Design review of a minibinder against a Fido domain-containing protein

The target is a Fido domain-containing protein from Hyphomicrobiales, or possibly one domain of it: MSGWRFLDREIALAIHEHVLAAHGGSVGVISEEALEGALRRPLDLARAAPRCDAARLAAATAAGFIRNHPFMQGKKRVALVALELFLADNGYDLAASDEELFVVMSQFAGREIEEEVLAGWVRDHVVSRAARGDRMRA

The starting binder, which is the first template, is: MSEFRERMREYEEFLQTPRMKRRLGDHVTIEELDENRFRYRFRDPETGERVEKEIVTPDPERAFLYVLAFLLAPGVARFFARRGLRFQ

Backbone model:
Amino acid sequence: MSGWRFLDREIALAIHEHVLAAHGGSVGVISEEALEGALRRPLDLARAAPRCDAARLAAATAAGFIRNHPFMQGKKRVALVALELFLADNGYDLAASDEELFVVMSQFAGREIEEEVLAGWVRDHVVSRAARGDRMRA
Amino acid sequence: MSEFRERMREYEEFLQTPRMKRRLGDHVTIEELDENRFRYRFRDPETGERVEKEIVTPDPERAFLYVLAFLLAPGVARFFARRGLRFQ
């Protein structure tokens, strides 16, 4: 099991509260069980598939918030931020515009694409900080 | 020493990405008040609104992640609100 860093409950709550603060709306957890399941989704995937990459786990992180629907409002915005945080905490930057990320997340939430396709999109748009550092040392 | 201080280079690199500059501008400041207390400031590059917030991270070994969460979430919400999008 690699040294992946996963989001926890306190981070998810922080994301949810701050996403809603700029728009208004009701902060709230619909189901603690759904939230726990959402948080465990990428962890369970990493355990079942030890060779999965950061992009696949980032997609699983977003899918937890979209599919389990643990919060009353803001699930797509939470999923978008959660995906970005997972990548950043694990040494990756997303080289895509907010508009591009918005479109792909909307397609995933609307079932126009599924989780593996979302993972493919993420894979095409991530840049590893380690790879960036290697190029700088040349 | 705090995880935040250990990861300062990564913070600086992240904040200089085009996406973060669009959200937070060029003048983001993050002040470590103690191991688990931080203050961040930025000025919205589109509206000029000053944003300042103190946060407490529950785990100093994950301070980097908490600071990022508080910076990323408002930026996303402000981006969509300005463009009239209701991204539920």

All structures and binding outcomes here are computed predictions, not measurements.

With tyrosine in place of Arg62 and histidine in place of Gln88, the binder is expected to bind less tightly. Arg62, in a loop, forms a salt bridge with target Asp8 and a hydrogen bond to the backbone of target Phe6, whereas tyrosine only grazes Asp8. Position 88 is peripheral either way, so those lost polar contacts are the likelier cause.

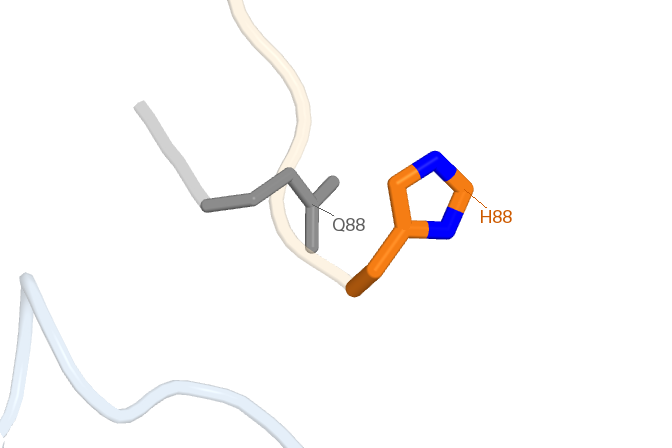
Histidine in place of Gln88, with old side chains gray, new ones orange and target residues blue when near enough to draw. Only one of the repeated predictions is pictured each time, with dashes for its possible hydrogen bonds; only those that persist from model to model count as bonds in the text.

For aspartate in place of both Val76 and Gln88, the verdict is improved predicted binding, and this candidate becomes the template. In the binder's third helix, Val76 rests against target Arg77, Leu80 and Val81, while aspartate meets target His23 instead. Asp88 skims target Lys75, Lys76 and Arg77. Negative charge may suit this basic stretch, although no salt bridge appears.

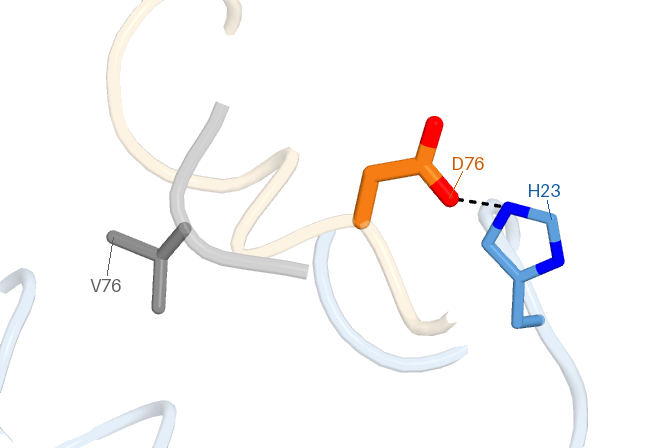
Aspartate in place of Val76, with target His23.

All told, the candidate with arginine in place of Pro58 and leucine in place of Phe87 is predicted to bind far more weakly. In the template, Phe87 lies against target Arg77 and Phe102, and Pro58 has no lasting contact. The candidate cannot be placed reliably on the target, so contacts offer no explanation.

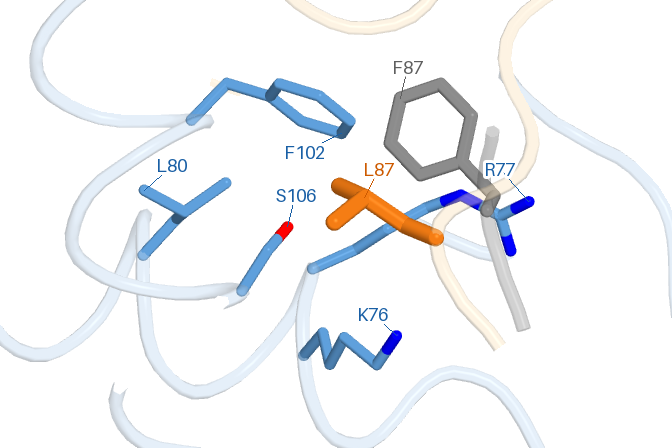
Leucine in place of Phe87, with target Lys76, Arg77, Leu80, Phe102 and Ser106.

Relative to the template, leucine in place of both Pro74 and Phe87 makes a better predicted binder, and both mutations are kept. Leu74, like the proline, stays off the target. Leu87 retains target Phe102, adds target Lys76, Leu80 and Ser106, and hydrogen-bonds through its backbone to target Arg77. A branched side chain may fit here better than a ring. Since the previous candidate also has Leu87, Arg58 is its likelier liability.

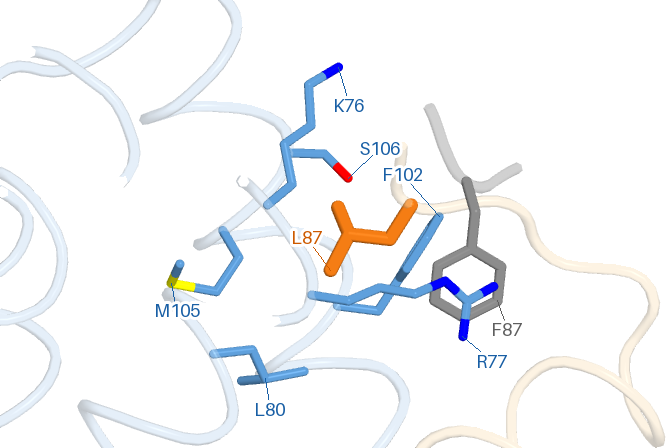
Leucine in place of Phe87, with target Lys76, Arg77, Leu80, Phe102, Met105 and Ser106.

The candidate with arginine in place of Glu6 and glutamine in place of Arg62 is modelled as binding more strongly and becomes the template. Neither residue at position 6 engages the target. Gln62 turns the salt bridge with target Asp8 into a hydrogen bond and stays against target Ile11, so a neutral polar group seems sufficient. Binder Glu10 also gains a salt bridge to target Arg129, which may contribute.

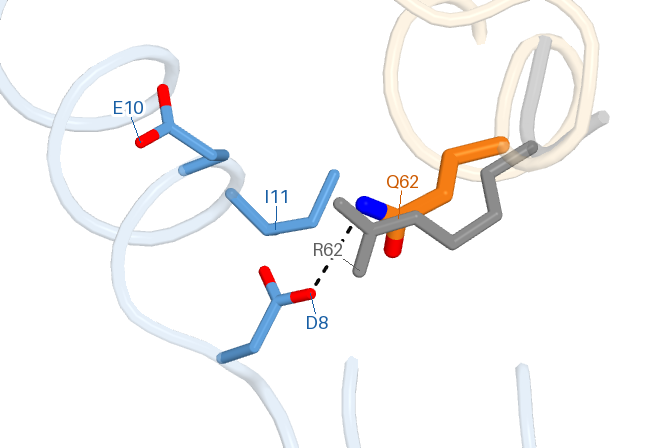
Glutamine in place of Arg62, with target Asp8, Glu10 and Ile11.

Lysine in place of Arg7, with valine in place of Arg9, is predicted to destabilize binding. Both sit in the first helix, where position 9 has no regular target partner. Arg7 holds target Asp89 by a salt bridge and a hydrogen bond to its backbone. Lysine loses both yet remains near the positive target Arg5, suggesting that arginine's multiple hydrogen-bond donors matter beyond its charge.

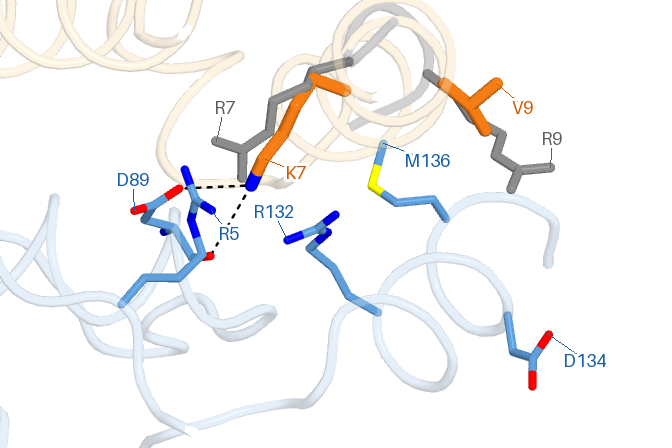
Lysine in place of Arg7 and valine in place of Arg9, with target residues including Arg5 and Asp89.

With valine in place of Arg23 and asparagine in place of Ala69, the binder is expected to bind far less tightly. Valine removes the second helix's salt bridge from position 23 to target Asp98. Ala69 brushes a largely nonpolar target patch, where asparagine hydrogen-bonds to His18 and the backbone of Ile11 and Ile15. Those bonds may not repay burying an amide, and binder Arg7 and Glu10 lose their salt bridges too.

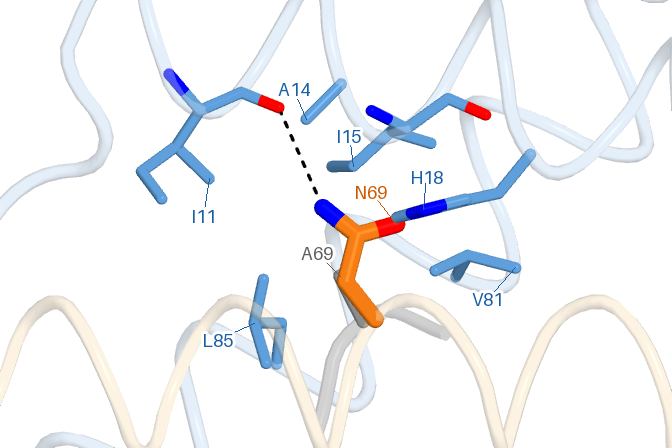
Asparagine in place of Ala69, with target Ile11, Ala14, Ile15, His18, Val81 and Leu85.

For methionine in place of Glu10 and phenylalanine in place of Gln62, the verdict is worsened predicted binding. Methionine gives up the salt bridge to target Arg129. Phenylalanine lies against target Glu10 and Ile11 but drops the hydrogen bond to target Asp8. Either loss could matter, and the latter echoes tyrosine at the same position.

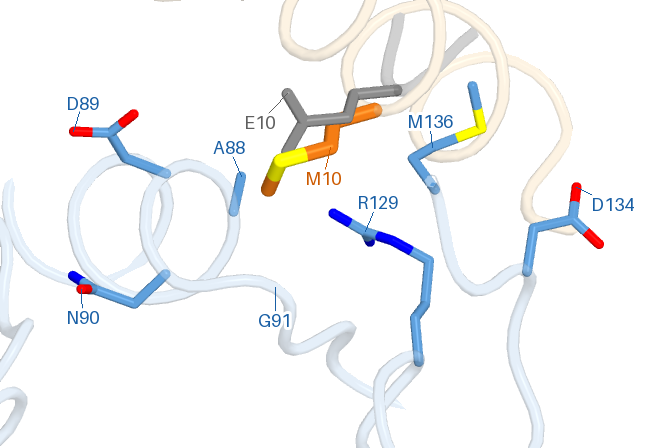
Methionine in place of Glu10, with target residues including Ala88, Asp89 and Arg129.

Overall, the candidate with tryptophan in place of Leu68 and glutamate in place of Asp76 is computed to bind much more weakly. Tryptophan extends the contact with target Leu85 to Ala88 and Asp89, while glutamate keeps target Leu80 and adds Arg77. However, binder Leu87 leaves target Lys76 and Phe102, so the larger side chains may disturb how the third helix and following loop sit.

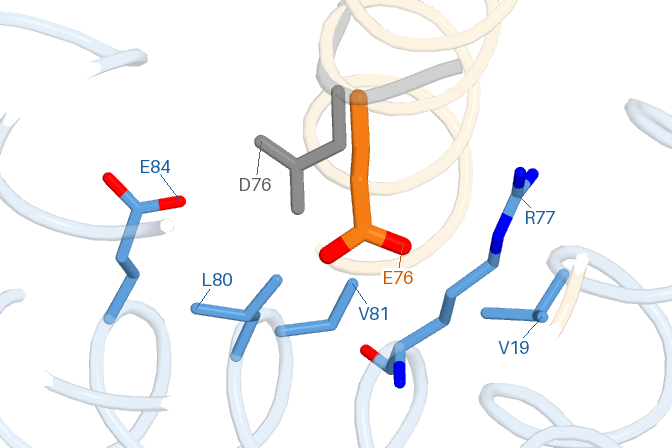
Glutamate in place of Asp76, with target Val19, Arg77, Leu80, Val81 and Glu84.

Relative to the template, tyrosine in place of Glu10 and isoleucine in place of Leu65 make a far poorer predicted binder. Tyrosine trades the salt bridge to target Arg129 for packing and a hydrogen bond, and also bonds to the backbone of target Ala88 and Asp89. Isoleucine keeps leucine's target partners, Ile11, Leu85 and Asp89. The lost charge or isoleucine's lower helix preference may contribute, but the contacts do not explain so large a drop.

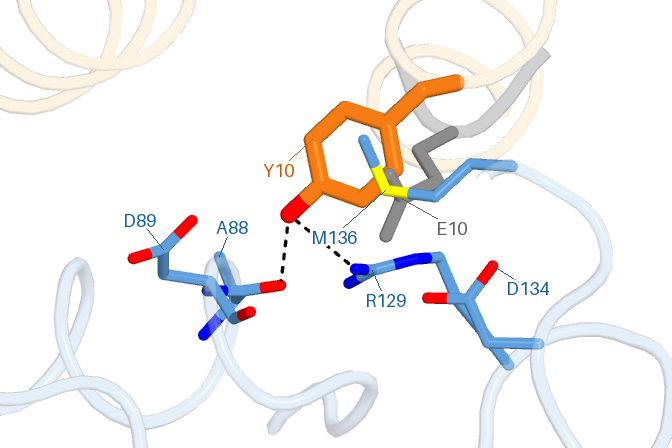
Tyrosine in place of Glu10, with target residues including Ala88, Asp89 and Arg129.

The candidate with serine in place of Thr17 and leucine in place of Phe80 is predicted to bind more strongly and becomes the template. Serine preserves the contact with target Asp93. The new leucine keeps target Arg77 and Phe102 but leaves target Leu80. Binder Arg23 regains a salt bridge to target Glu84, while binder Glu10 loses its own. Smaller side chains may let the binder settle better, though neither mutation is isolated.

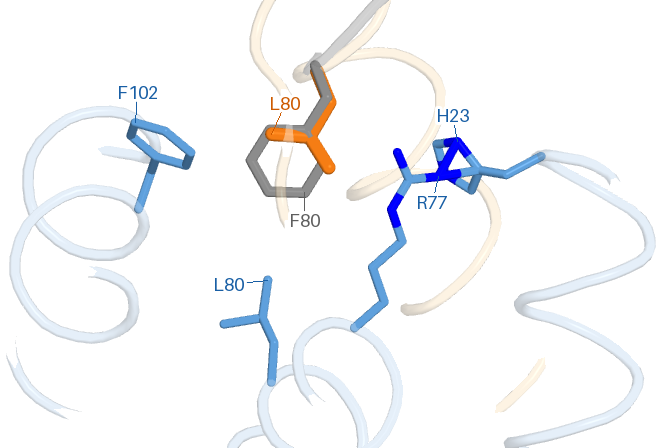
Leucine in place of Phe80, with target His23, Arg77, Leu80 and Phe102.

Arginine in place of both Pro58 and Glu61 is computed to destabilize binding. Neither original loop residue engages the target, nor does Arg58. Arg61 bonds to the backbone of target Phe6 and pairs with target Asp89, but sits against the like-charged target Arg5. Binder Arg7 loses its bridge to Asp89, so the two binder arginines may compete.

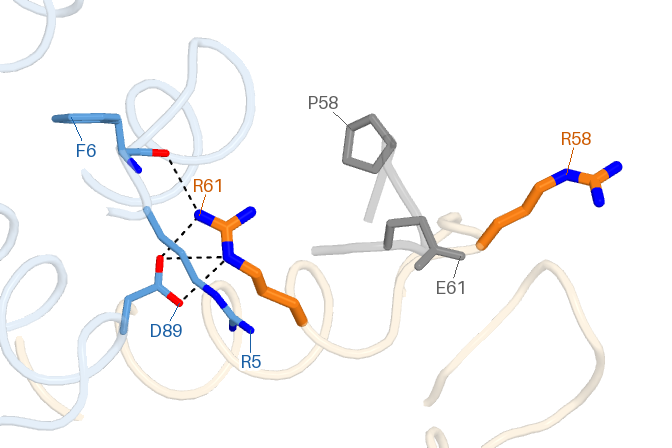
Arginine in place of Pro58 and Glu61, with target Arg5, Phe6 and Asp89.

With phenylalanine in place of Tyr11 and tyrosine in place of Phe38, the binder is expected to bind less tightly. These positions, in the first helix and second strand, make no lasting target contact before or after. Binder Arg23 loses its bridge to target Glu84, but any effect appears indirect.

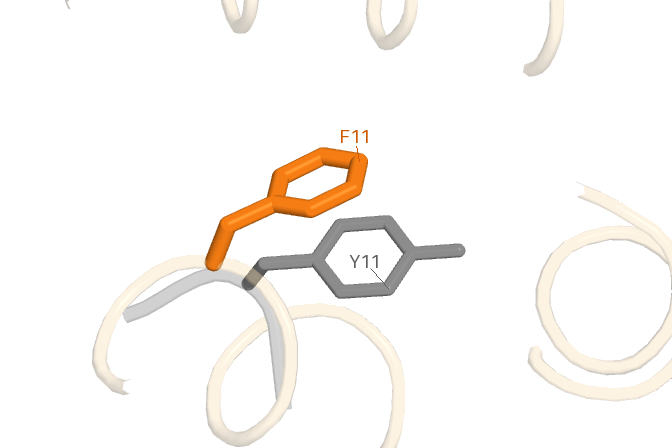
Phenylalanine in place of Tyr11, with no target residue near enough to draw.

For aspartate in place of Arg43 and arginine in place of Pro58, the verdict is worsened predicted binding. Both positions stay off the interface, so contacts explain little. All three candidates with Arg58 fare worse, hinting that proline supports the loop's shape, although it is never changed alone.

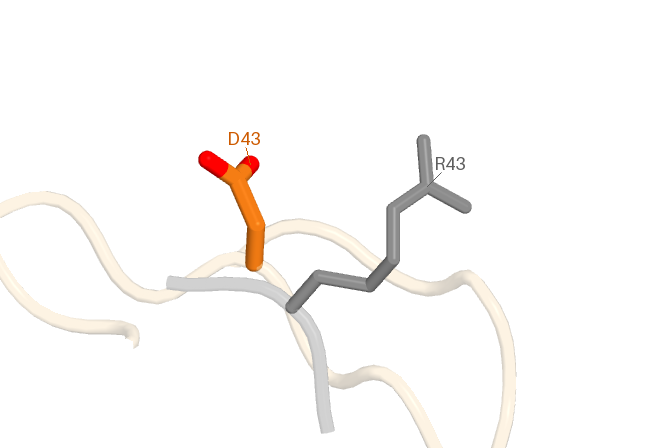
Aspartate in place of Arg43, with no target residue near enough to draw.

All told, the candidate with tyrosine in place of Arg19 and threonine in place of Asp88 is predicted to bind about as strongly, and the template stays. Tyrosine exchanges salt bridges to target Glu84 and Asp98 for a hydrogen bond to Glu84 and packing that reaches target Leu101. Thr88 turns a glancing contact into backbone hydrogen bonds with target Gly74 and Lys75, and binder Arg22 picks up target Asp98. Gains and losses seem to cancel.

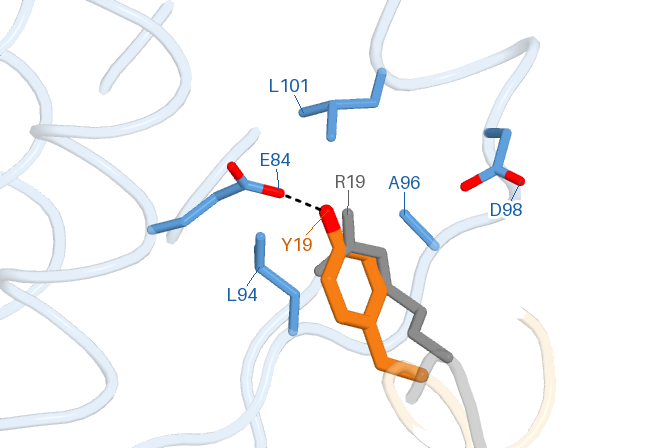
Tyrosine in place of Arg19, with target Glu84, Leu94, Ala96, Asp98 and Leu101.

Relative to the template, aspartate in place of Glu13 and lysine in place of Leu87 make a far poorer predicted binder. Asp13 stays against target Arg129 but loses a backbone hydrogen bond to target Arg132. Lys87 abandons target Lys76, Arg77, Leu80 and Phe102 and merely grazes target His23. This is plausibly the larger cost, since a positive charge ill suits a nonpolar site with a basic rim.

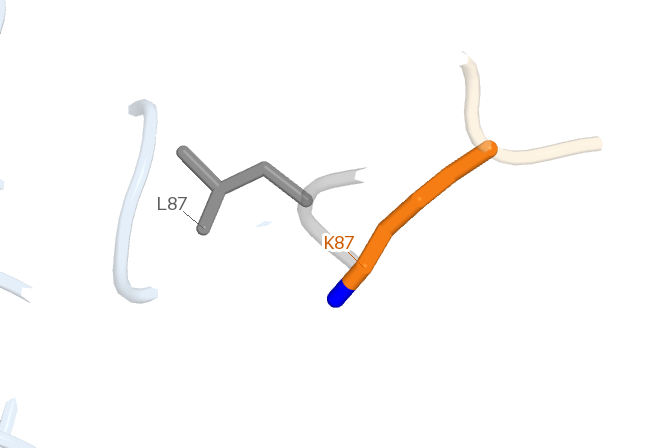
Lysine in place of Leu87, with no target residue near enough to draw.

The best design carries Arg6, Ser17, Gln62, Leu74, Asp76, Leu80, Leu87 and Asp88. Its interface is confidently modelled, and it is predicted to bind far better than the starting binder.

Its sequence is: MSEFRRRMREYEEFLQSPRMKRRLGDHVTIEELDENRFRYRFRDPETGERVEKEIVTPDPEQAFLYVLAFLLALGDARFLARRGLRLD

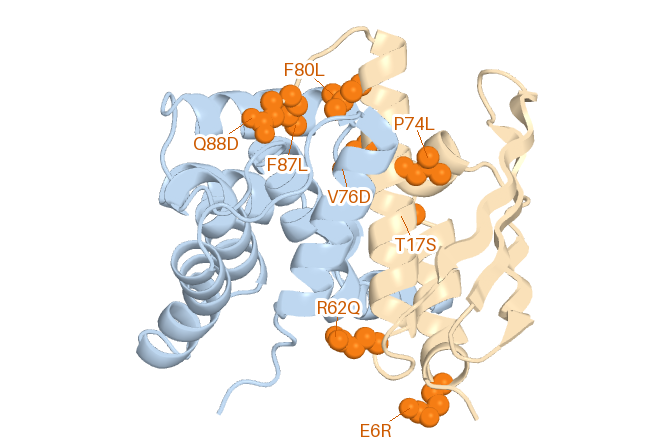
The final complex, with the target pale blue, the binder pale orange and the mutated side chains as orange spheres.

The predictions favor a largely nonpolar third helix, with binder Leu65, Leu68 and Leu72 on target Leu85, and binder Tyr66, Phe70 and Ala73 along target Ile11, Ala14 and His18. They favor leucines at binder positions 80 and 87 against target Arg77 and Phe102. Around this core, they favor Arg7 paired with target Asp89, a polar residue at 62 that bonds to target Asp8, and Arg19 and Arg23 facing target Glu84 and Asp98, though tyrosine appears tolerable at 19.

Because the mutations come in pairs, the cautions are inferences. The predictions disfavor lysine at binder positions 7 and 87, aromatic rings at 62, extra bulk at 68, 69 or 76, and arginine in place of Pro58. They tend to reward keeping the established packing and charge pairs over adding contacts at their expense.